# Substitutions in a minibinder for phosphoadenosine phosphosulfate reductase

The target is phosphoadenosine phosphosulfate reductase: MEVSINELKARQAWTLSQKIDHALGTIEAFVSRMGGPDKVYCSFSGGKDSTVLLHLCRFLFPDILAVFCSTGNEYPEIIQFVNQQRSNGVNIHIIRPKITPRQVWAKYGFPLVGKEAADKIHKIRYNPHSKTASTYMGNGYFCLSQKWRYLITEPYEVSPACCDKLKKAPFHEFERLTGRRPITGVMAAESKMRAGQWVRSGGCNVFGERAASRPLSIWTEADVWEYIARYHLQISEIYQKGAKRTGCMGCGFGAQFGDDKRFEILLREHPKCYKMVMDYQNNGITFREALRKALAVNGRYLPDEEPRNLFTL

The starting binder is: SSMAFLKLLAEKDPAFVESLDPDQLLEVGDLFYDFDVDDPEEMVGIILDAIALIPNFDELTPSEQVKALAN

Co-folded model of the target and the binder:
Amino acid sequence: MEVSINELKARQAWTLSQKIDHALGTIEAFVSRMGGPDKVYCSFSGGKDSTVLLHLCRFLFPDILAVFCSTGNEYPEIIQFVNQQRSNGVNIHIIRPKITPRQVWAKYGFPLVGKEAADKIHKIRYNPHSKTASTYMGNGYFCLSQKWRYLITEPYEVSPACCDKLKKAPFHEFERLTGRRPITGVMAAESKMRAGQWVRSGGCNVFGERAASRPLSIWTEADVWEYIARYHLQISEIYQKGAKRTGCMGCGFGAQFGDDKRFEILLREHPKCYKMVMDYQNNGITFREALRKALAVNGRYLPDEEPRNLFTL
Amino acid sequence: SSMAFLKLLAEKDPAFVESLDPDQLLEVGDLFYDFDVDDPEEMVGIILDAIALIPNFDELTPSEQVKALAN
Repeated sequence: MEVSINELKARQAWTLSQKIDHALGTIEAFVSRMGGPDKVYCSFSGGKDSTVLLHLCRFLFPDILAVFCSTGNEYPEIIQFVNQQRSNGVNIHIIRPKITPRQVWAKYGFPLVGKEAADKIHKIRYNPHSKTASTYMGNGYFCLSQKWRYLITEPYEVSPACCDKLKKAPFHEFERLTGRRPITGVMAAESKMRAGQWVRSGGCNVFGERAASRPLSIWTEADVWEYIARYHLQISEIYQKGAKRTGCMGCGFGAQFGDDKRFEILLREHPKCYKMVMDYQNNGITFREALRKALAVNGRYLPDEEPRNLFTL
Repeated sequence: SSMAFLKLLAEKDPAFVESLDPDQLLEVGDLFYDFDVDDPEEMVGIILDAIALIPNFDELTPSEQVKALAN
């Protein structure tokens, strides 16, 4: 069943009350089709979107299982919030990867630049005589761009493995062991790609082998904040400390882009966590050293290495 | 894999892929990883539908096109 982008836009213009009714109907339909609340779970990141989602799920199913993945890379405020919710009787199961962030980075390499670039560098290093590596080192449109080729010969590794080993694998294993399918807080308004996904999926619920529910699909950022205000929801304190979105506190992917504040916030709010992440090593090189070079490609600095006294006093 | 995604995208919309420089193609490849879809055909379908949603897409610079898809 296909829906249109015009239907998405029309539904995105609905009132919050209409969107609440739609989200509840979506959750109820998904749970019913899956065979009951023990066949699903609410994916709970401790962020504001998943907090709203969990509140909606619990309105219909007060004991619905929420699943939080404790990767070792969460801001302390997220962990504190999750523990507070559990202490208040919210049914949250914690899953953990088999490997720590320090071990992933030491074994596979740093999450630097982007996952595509990291994957190409890995292929060039480990299969240098392959046709794939020749393509990546060429001048065609599948090549590794020139500005990142210095990473091929650095003593440390770069790798896309961090999210796969620390987040994706634990959720996939949980789903395999329990047979449960996810309800997630994804919104179509997050990007044109998410809007396209909603249209291609035929709406908020997908059934079959990869069944999933996205009940907030038609919501906007403003709707999430209005819901939080209307129902006086508690959310993580990290939002009051300048975070606009929550993610891994130590991830270097995309940090080279000009408006990224993740390490500024981490240094200000959690300087010991900042030091810990910067001291992680691969092949005797610290993440600090590797990240410094990657930021420098775009003329950027680590927050504690910016030229002092010229622009910030 | 992201290479299977990018090759299939190049087959379905060669003009778009050929207009991108290697940095821009890295950013497109990141969409495959960041979007958490493991079927290259499904991912290509999603990106082609997203392109169709962007007004005057063909009039945008390649940098603007990639930014519009990512955002």

Every structure and effect described here is a computational prediction, and binding has not been measured.

## F35H and G45Y

Q: What happens if binder loop residue Phe35 becomes histidine and Gly45, in helix 4, becomes tyrosine?

A: The pair is predicted to be deleterious, so the starting sequence remains the working design. His35 still lies against target Met193 and Arg194 but trades packing on Gln197 for a backbone hydrogen bond. Tyr45 rests on target Arg200, replacing glycine's backbone hydrogen bond, and binder Asp49 loses its salt bridge to that arginine. Either substitution could be responsible.

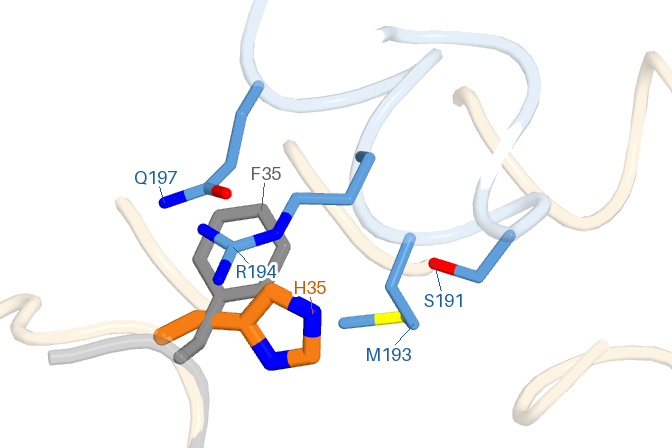
F35H beside target Ser191, Met193, Arg194 and Gln197, with the old side chain gray, the new one orange and target residues blue. Here and below, any dashes link polar atoms that lie close in one sampled model; only those that persist from model to model count as bonds in the text.

## L6N

Q: How does the binder fare with asparagine in place of Leu6, in helix 1?

A: This is expected to help, and L6N enters the working design. Both side chains touch target Phe142, so the gain may arise nearby: binder Ser2 adds a hydrogen bond to target Asp119, and binder Met3 reaches target Thr132 and Thr135. Other contacts disappear, leaving that explanation tentative.

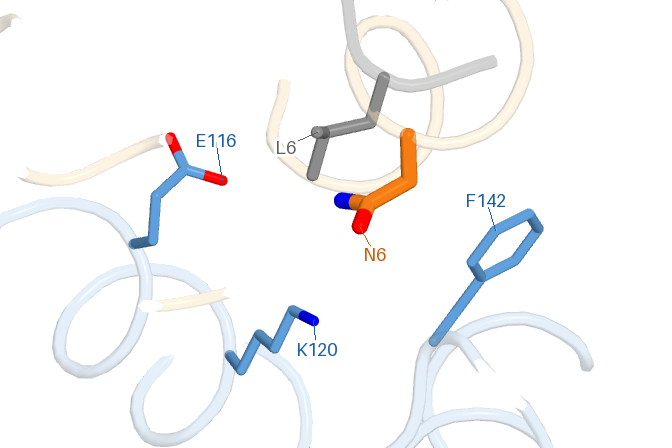
L6N with target Glu116, Lys120 and Phe142.

## M3V and E18L

Q: Suppose binder Met3, in helix 1, becomes valine while Glu18, in helix 2, becomes leucine. What follows?

A: The mutant is predicted to be strongly deleterious and is dropped. Met3 nestles among target Thr132, Thr135, Tyr136 and Phe142, whereas the shorter valine only grazes Thr132 and Tyr136. Leu18 meets target Tyr141 as glutamate did. Lost reach at position 3 is the likelier cause, though M3V is not tested alone.

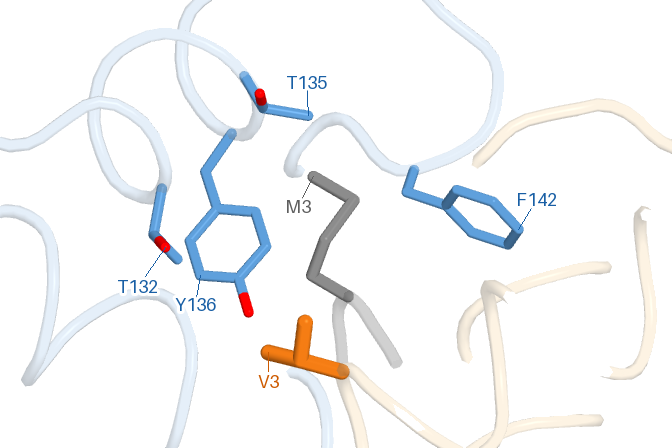
M3V with target Thr132, Thr135, Tyr136 and Phe142.

## E18M

Q: What if only binder Glu18 changes, this time to methionine?

A: The predicted effect is neutral, so Glu18 stays. Methionine keeps the contact with target Tyr141, suggesting that this packing needs no charge.

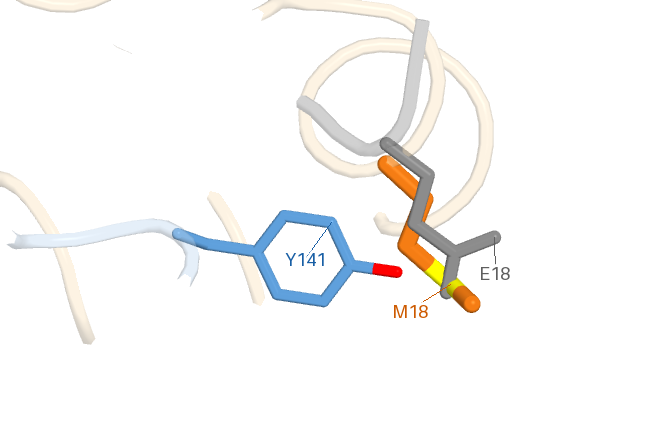
E18M beside target Tyr141.

## F35N

Q: What does asparagine do in place of the binder's loop residue Phe35?

A: It is expected to hurt badly and is not adopted. Phe35 sits against target Met193, Arg194 and Gln197, with a backbone hydrogen bond to Lys168. A small amide probably cannot replace the ring's broad nonpolar face, but the mutant's placement is too uncertain to describe its contacts.

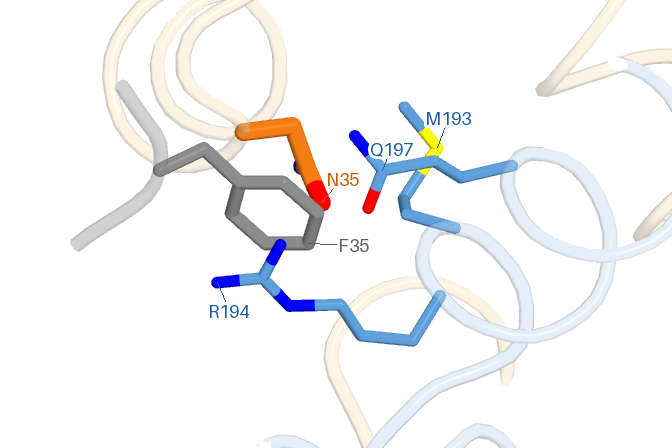
F35N with target Met193, Arg194 and Gln197.

## P22L and L26Y

Q: In binder helix 3, Pro22 becomes leucine and Leu26 becomes tyrosine. Which way does the prediction move?

A: Together they are predicted to be highly deleterious, and neither is kept. Leu22 retains target Cys143 and Ser145 and adds Tyr141. Tyr26 retains target Glu116, Ala117 and Lys120, extends to Leu144, Ser145 and Trp148, and hydrogen-bonds to the target backbone. Meanwhile, binder Ser2 loses its hydrogen bonds to target Glu116 and Asp119. The extra bulk may shift the binder, so more contact need not mean a better fit.

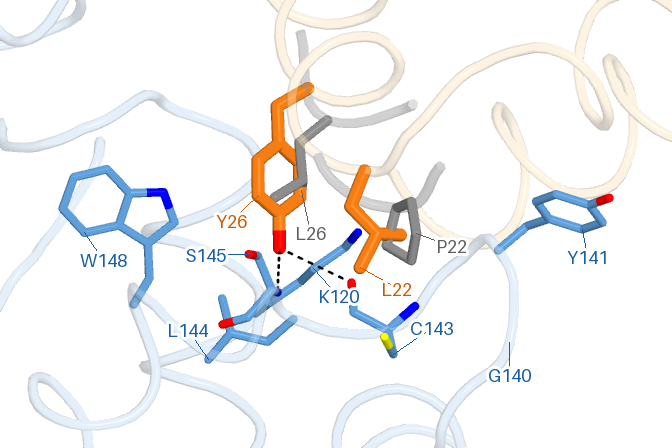
P22L and L26Y with target Lys120, Tyr141, Cys143, Leu144, Ser145 and Trp148.

## I54Y

Q: And tyrosine for binder Ile54, in the loop after helix 4?

A: It is expected to hurt, so isoleucine remains. Both residues lean on target Lys192, and the contacts do not explain the difference.

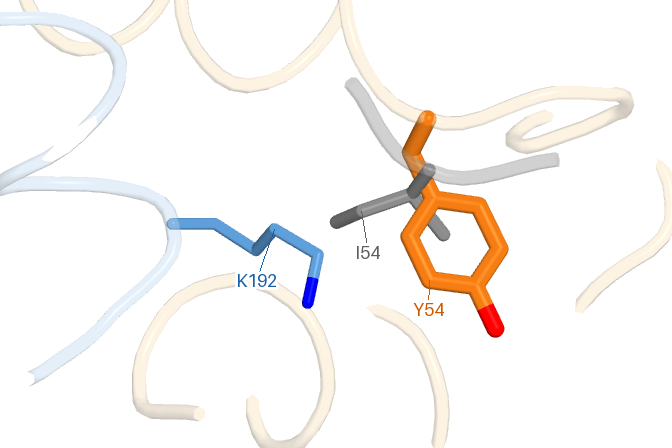
I54Y beside target Lys192.

## L26D

Q: Back in binder helix 3, what comes of turning Leu26 into aspartate?

A: This substitution is predicted to be strongly beneficial and joins the working design. Leucine lay against target Glu116, Ala117 and Lys120, a largely charged patch. Aspartate forms a salt bridge with Lys120, although it also sits near the like charge of Glu116. A short polar side chain that engages the lysine seems to suit this patch better than a hydrocarbon.

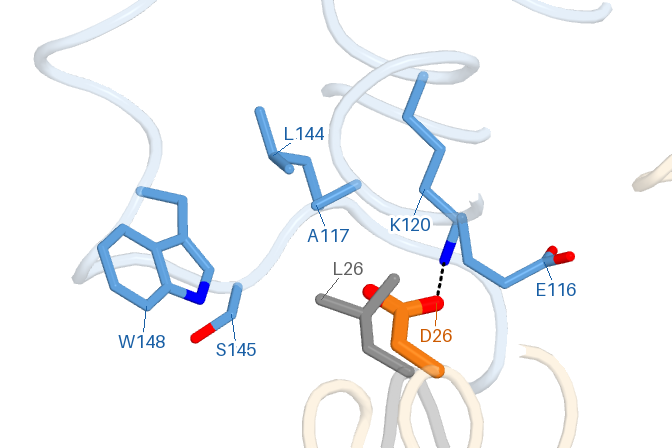
L26D with target Glu116, Ala117, Lys120, Leu144, Ser145 and Trp148.

## D49G and L53F

Q: What should we expect when binder helix 4 takes glycine for Asp49 and phenylalanine for Leu53?

A: The pair is predicted to be beneficial, and both carry forward. Gly49 gives up most of aspartate's contact with target Gly196. Where leucine met target Ile5 and Ala195, Phe53 also reaches Leu8, Lys9, Lys192 and Val199. Fuller coverage of this largely nonpolar patch is a plausible reason, but the two contributions are not separated.

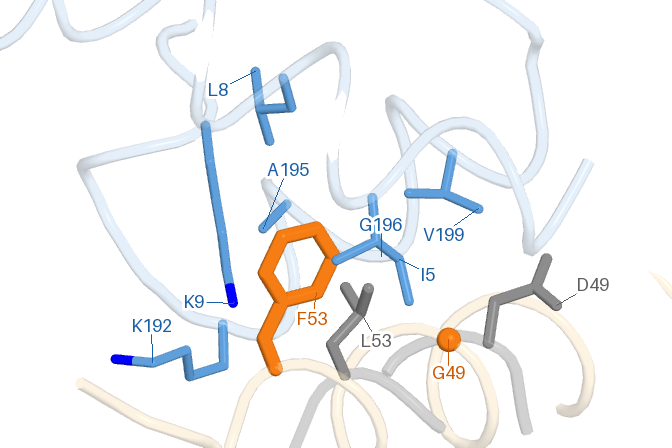
D49G and L53F with target Ile5, Leu8, Lys9, Lys192, Ala195, Gly196 and Val199.

## F35P and F53L

Q: Now binder Phe35 becomes proline and Phe53 returns to leucine. What is the result?

A: The combination is expected to hurt severely, so both phenylalanines stay. Pro35 keeps the backbone hydrogen bond to target Lys168 and rests against it, but leaves Met193, Arg194 and Gln197. Leu53 holds target Ile5, Leu8, Ala195 and Val199 while losing Lys9 and Lys192. Both losses may matter, and the first echoes the other mutants at position 35.

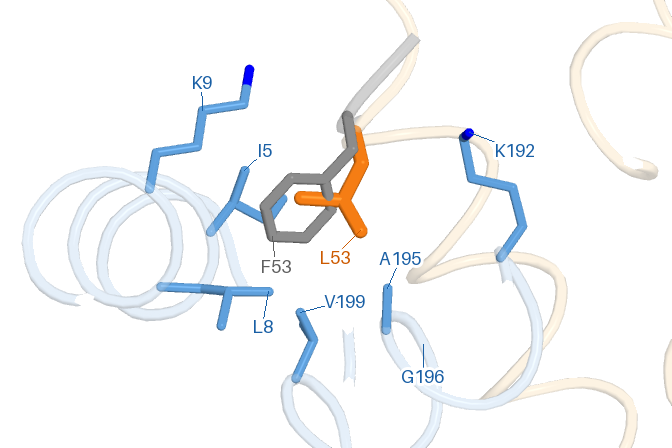
F53L with target Ile5, Leu8, Lys9, Lys192, Ala195, Gly196 and Val199.

## A10L

Q: How does leucine compare with Ala10 in binder helix 1?

A: It is predicted to be neutral, and alanine is retained. Leucine turns a glancing touch on target Phe142 into fuller packing, with no evident reward.

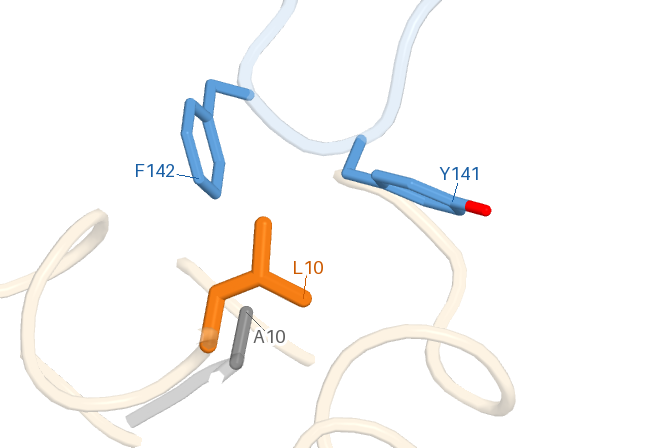
A10L with target Tyr141 and Phe142.

## A68E

Q: What about glutamate for Ala68, in binder helix 5?

A: Little change is expected, and the working design stands. Alanine hardly reaches target Lys192, while glutamate forms a salt bridge with it. The cost of drawing both charges out of water may offset their attraction.

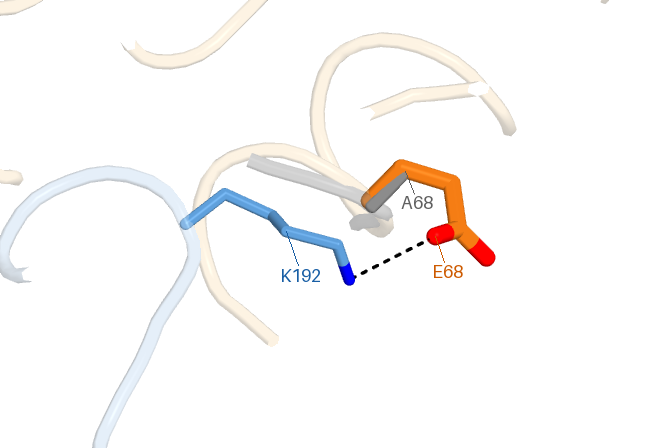
A68E beside target Lys192.

## D34N

Q: What happens when binder loop residue Asp34 becomes its uncharged counterpart, asparagine?

A: The prediction is neutral, so Asp34 stays. The salt bridge to target Arg194 disappears while the backbone hydrogen bond to it survives, suggesting that the charge is dispensable.

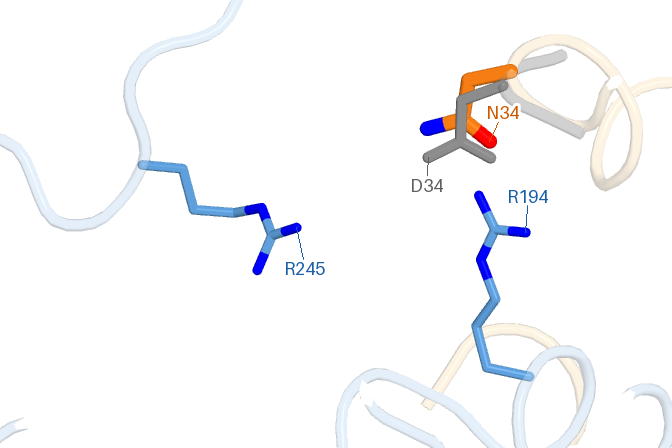
D34N with target Arg194 and Arg245.

## Y33W

Q: Next door in the binder loop, how does tryptophan fare in place of Tyr33?

A: It is expected neither to help nor to hurt and is set aside. Tyrosine's hydrogen bond to target Arg245 is lost, and tryptophan only brushes Cys163 and Lys168. Binder Asp36 gains packing on target His172, which might compensate.

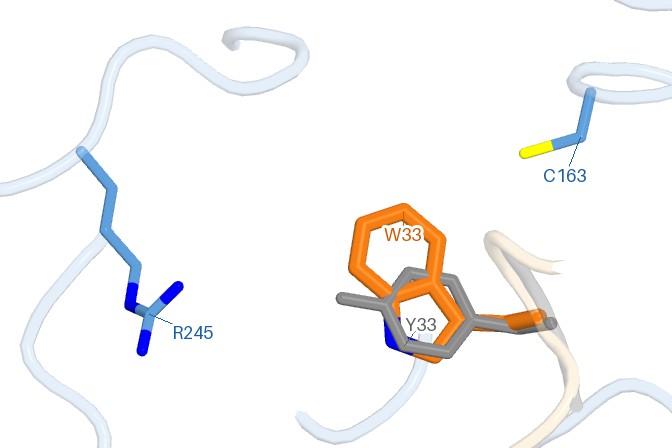
Y33W with target Cys163 and Arg245.

## Y33E

Q: And if binder Tyr33 becomes glutamate?

A: This too is predicted to be neutral, leaving tyrosine in place. Glutamate lacks the bond to target Arg245 and merely skims Lys115, Cys163, Lys168 and Phe253. With such different residues tolerated, this side chain probably contributes little.

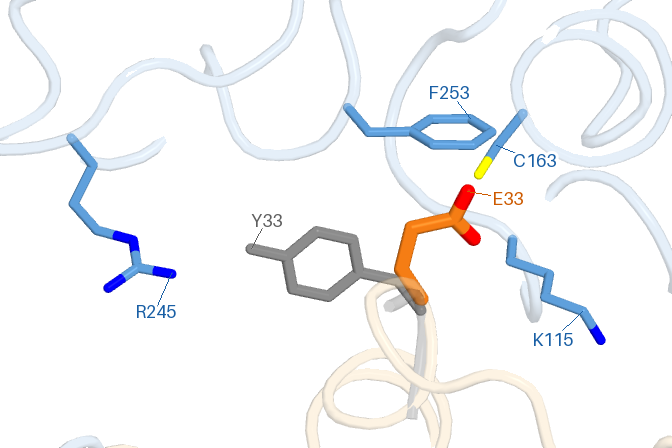
Y33E with target Lys115, Cys163, Arg245 and Phe253.

## D26N

Q: What is the effect of asparagine for Asp26 in binder helix 3?

A: No appreciable change is predicted, and Asp26 is kept. A hydrogen bond replaces the salt bridge to target Lys120, and packing on Glu116 persists without the like charge. The earlier gain here may therefore reflect compact polarity more than negative charge.

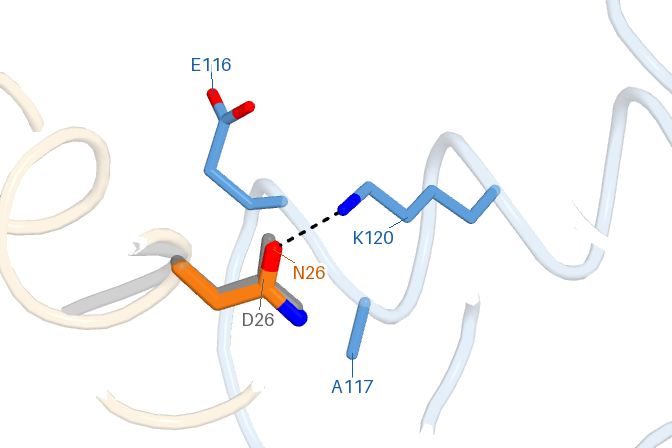
D26N with target Glu116, Ala117 and Lys120.

## D23I

Q: In the same binder helix, what does isoleucine do in place of Asp23?

A: It is predicted to be deleterious and is discarded. Aspartate hydrogen-bonds to target Ser145 and Trp148 and forms a salt bridge with Lys147. Isoleucine only rests against Ser145 and Lys147, so losing that polar network is the likely cost.

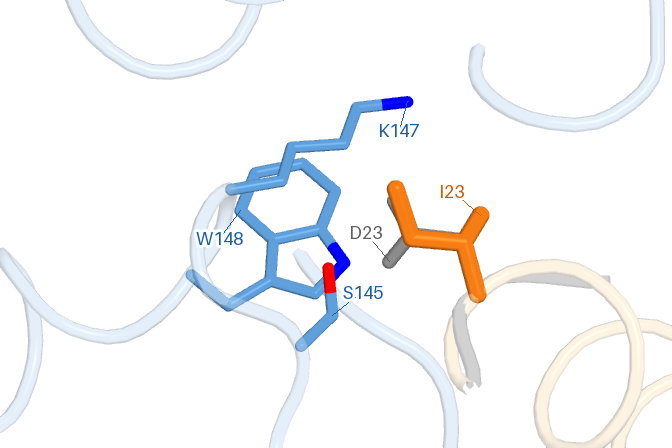
D23I with target Ser145, Lys147 and Trp148.

## What this target wants from a binder

The best design carries L6N, L26D, D49G and L53F: SSMAFNKLLAEKDPAFVESLDPDQLDEVGDLFYDFDVDDPEEMVGIILGAIAFIPNFDELTPSEQVKALAN

It is predicted to be far better than the start, and its interface is modelled with confidence.

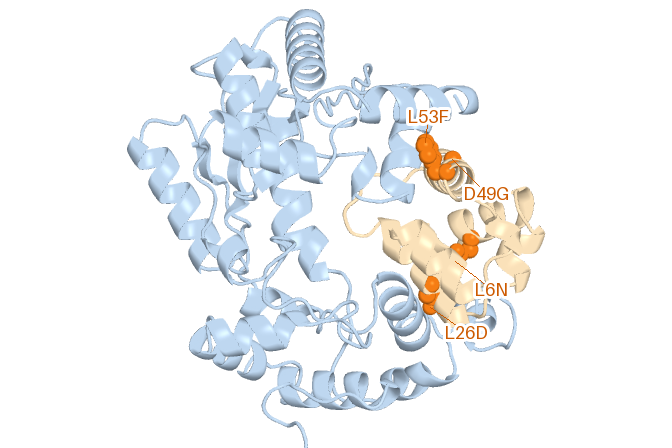
The final complex, with the target pale blue, the binder pale orange and side chains that differ from the start as orange spheres.

The predictions favor large nonpolar side chains at three binder positions. Phe35 covers target Met193, Arg194 and Gln197, and every mutant replacing it fares worse. Phe53 spans the patch around target Ile5, Leu8 and Val199, while Met3 reaches target Thr135, Tyr136 and Phe142. The evidence for these last two comes only from paired substitutions.

In binder helix 3, the predictions favor short polar residues: aspartate at 23 for target Ser145, Lys147 and Trp148, and aspartate or asparagine at 26 for target Lys120. Asparagine is also preferred to leucine at binder position 6, while positions 10, 18, 33, 34 and 68 tolerate the single substitutions tried.

The binder changes predicted to be worth avoiding are removing Phe35, putting isoleucine at 23 or tyrosine at 54, pairing M3V with E18L, and enlarging 22 and 26 together.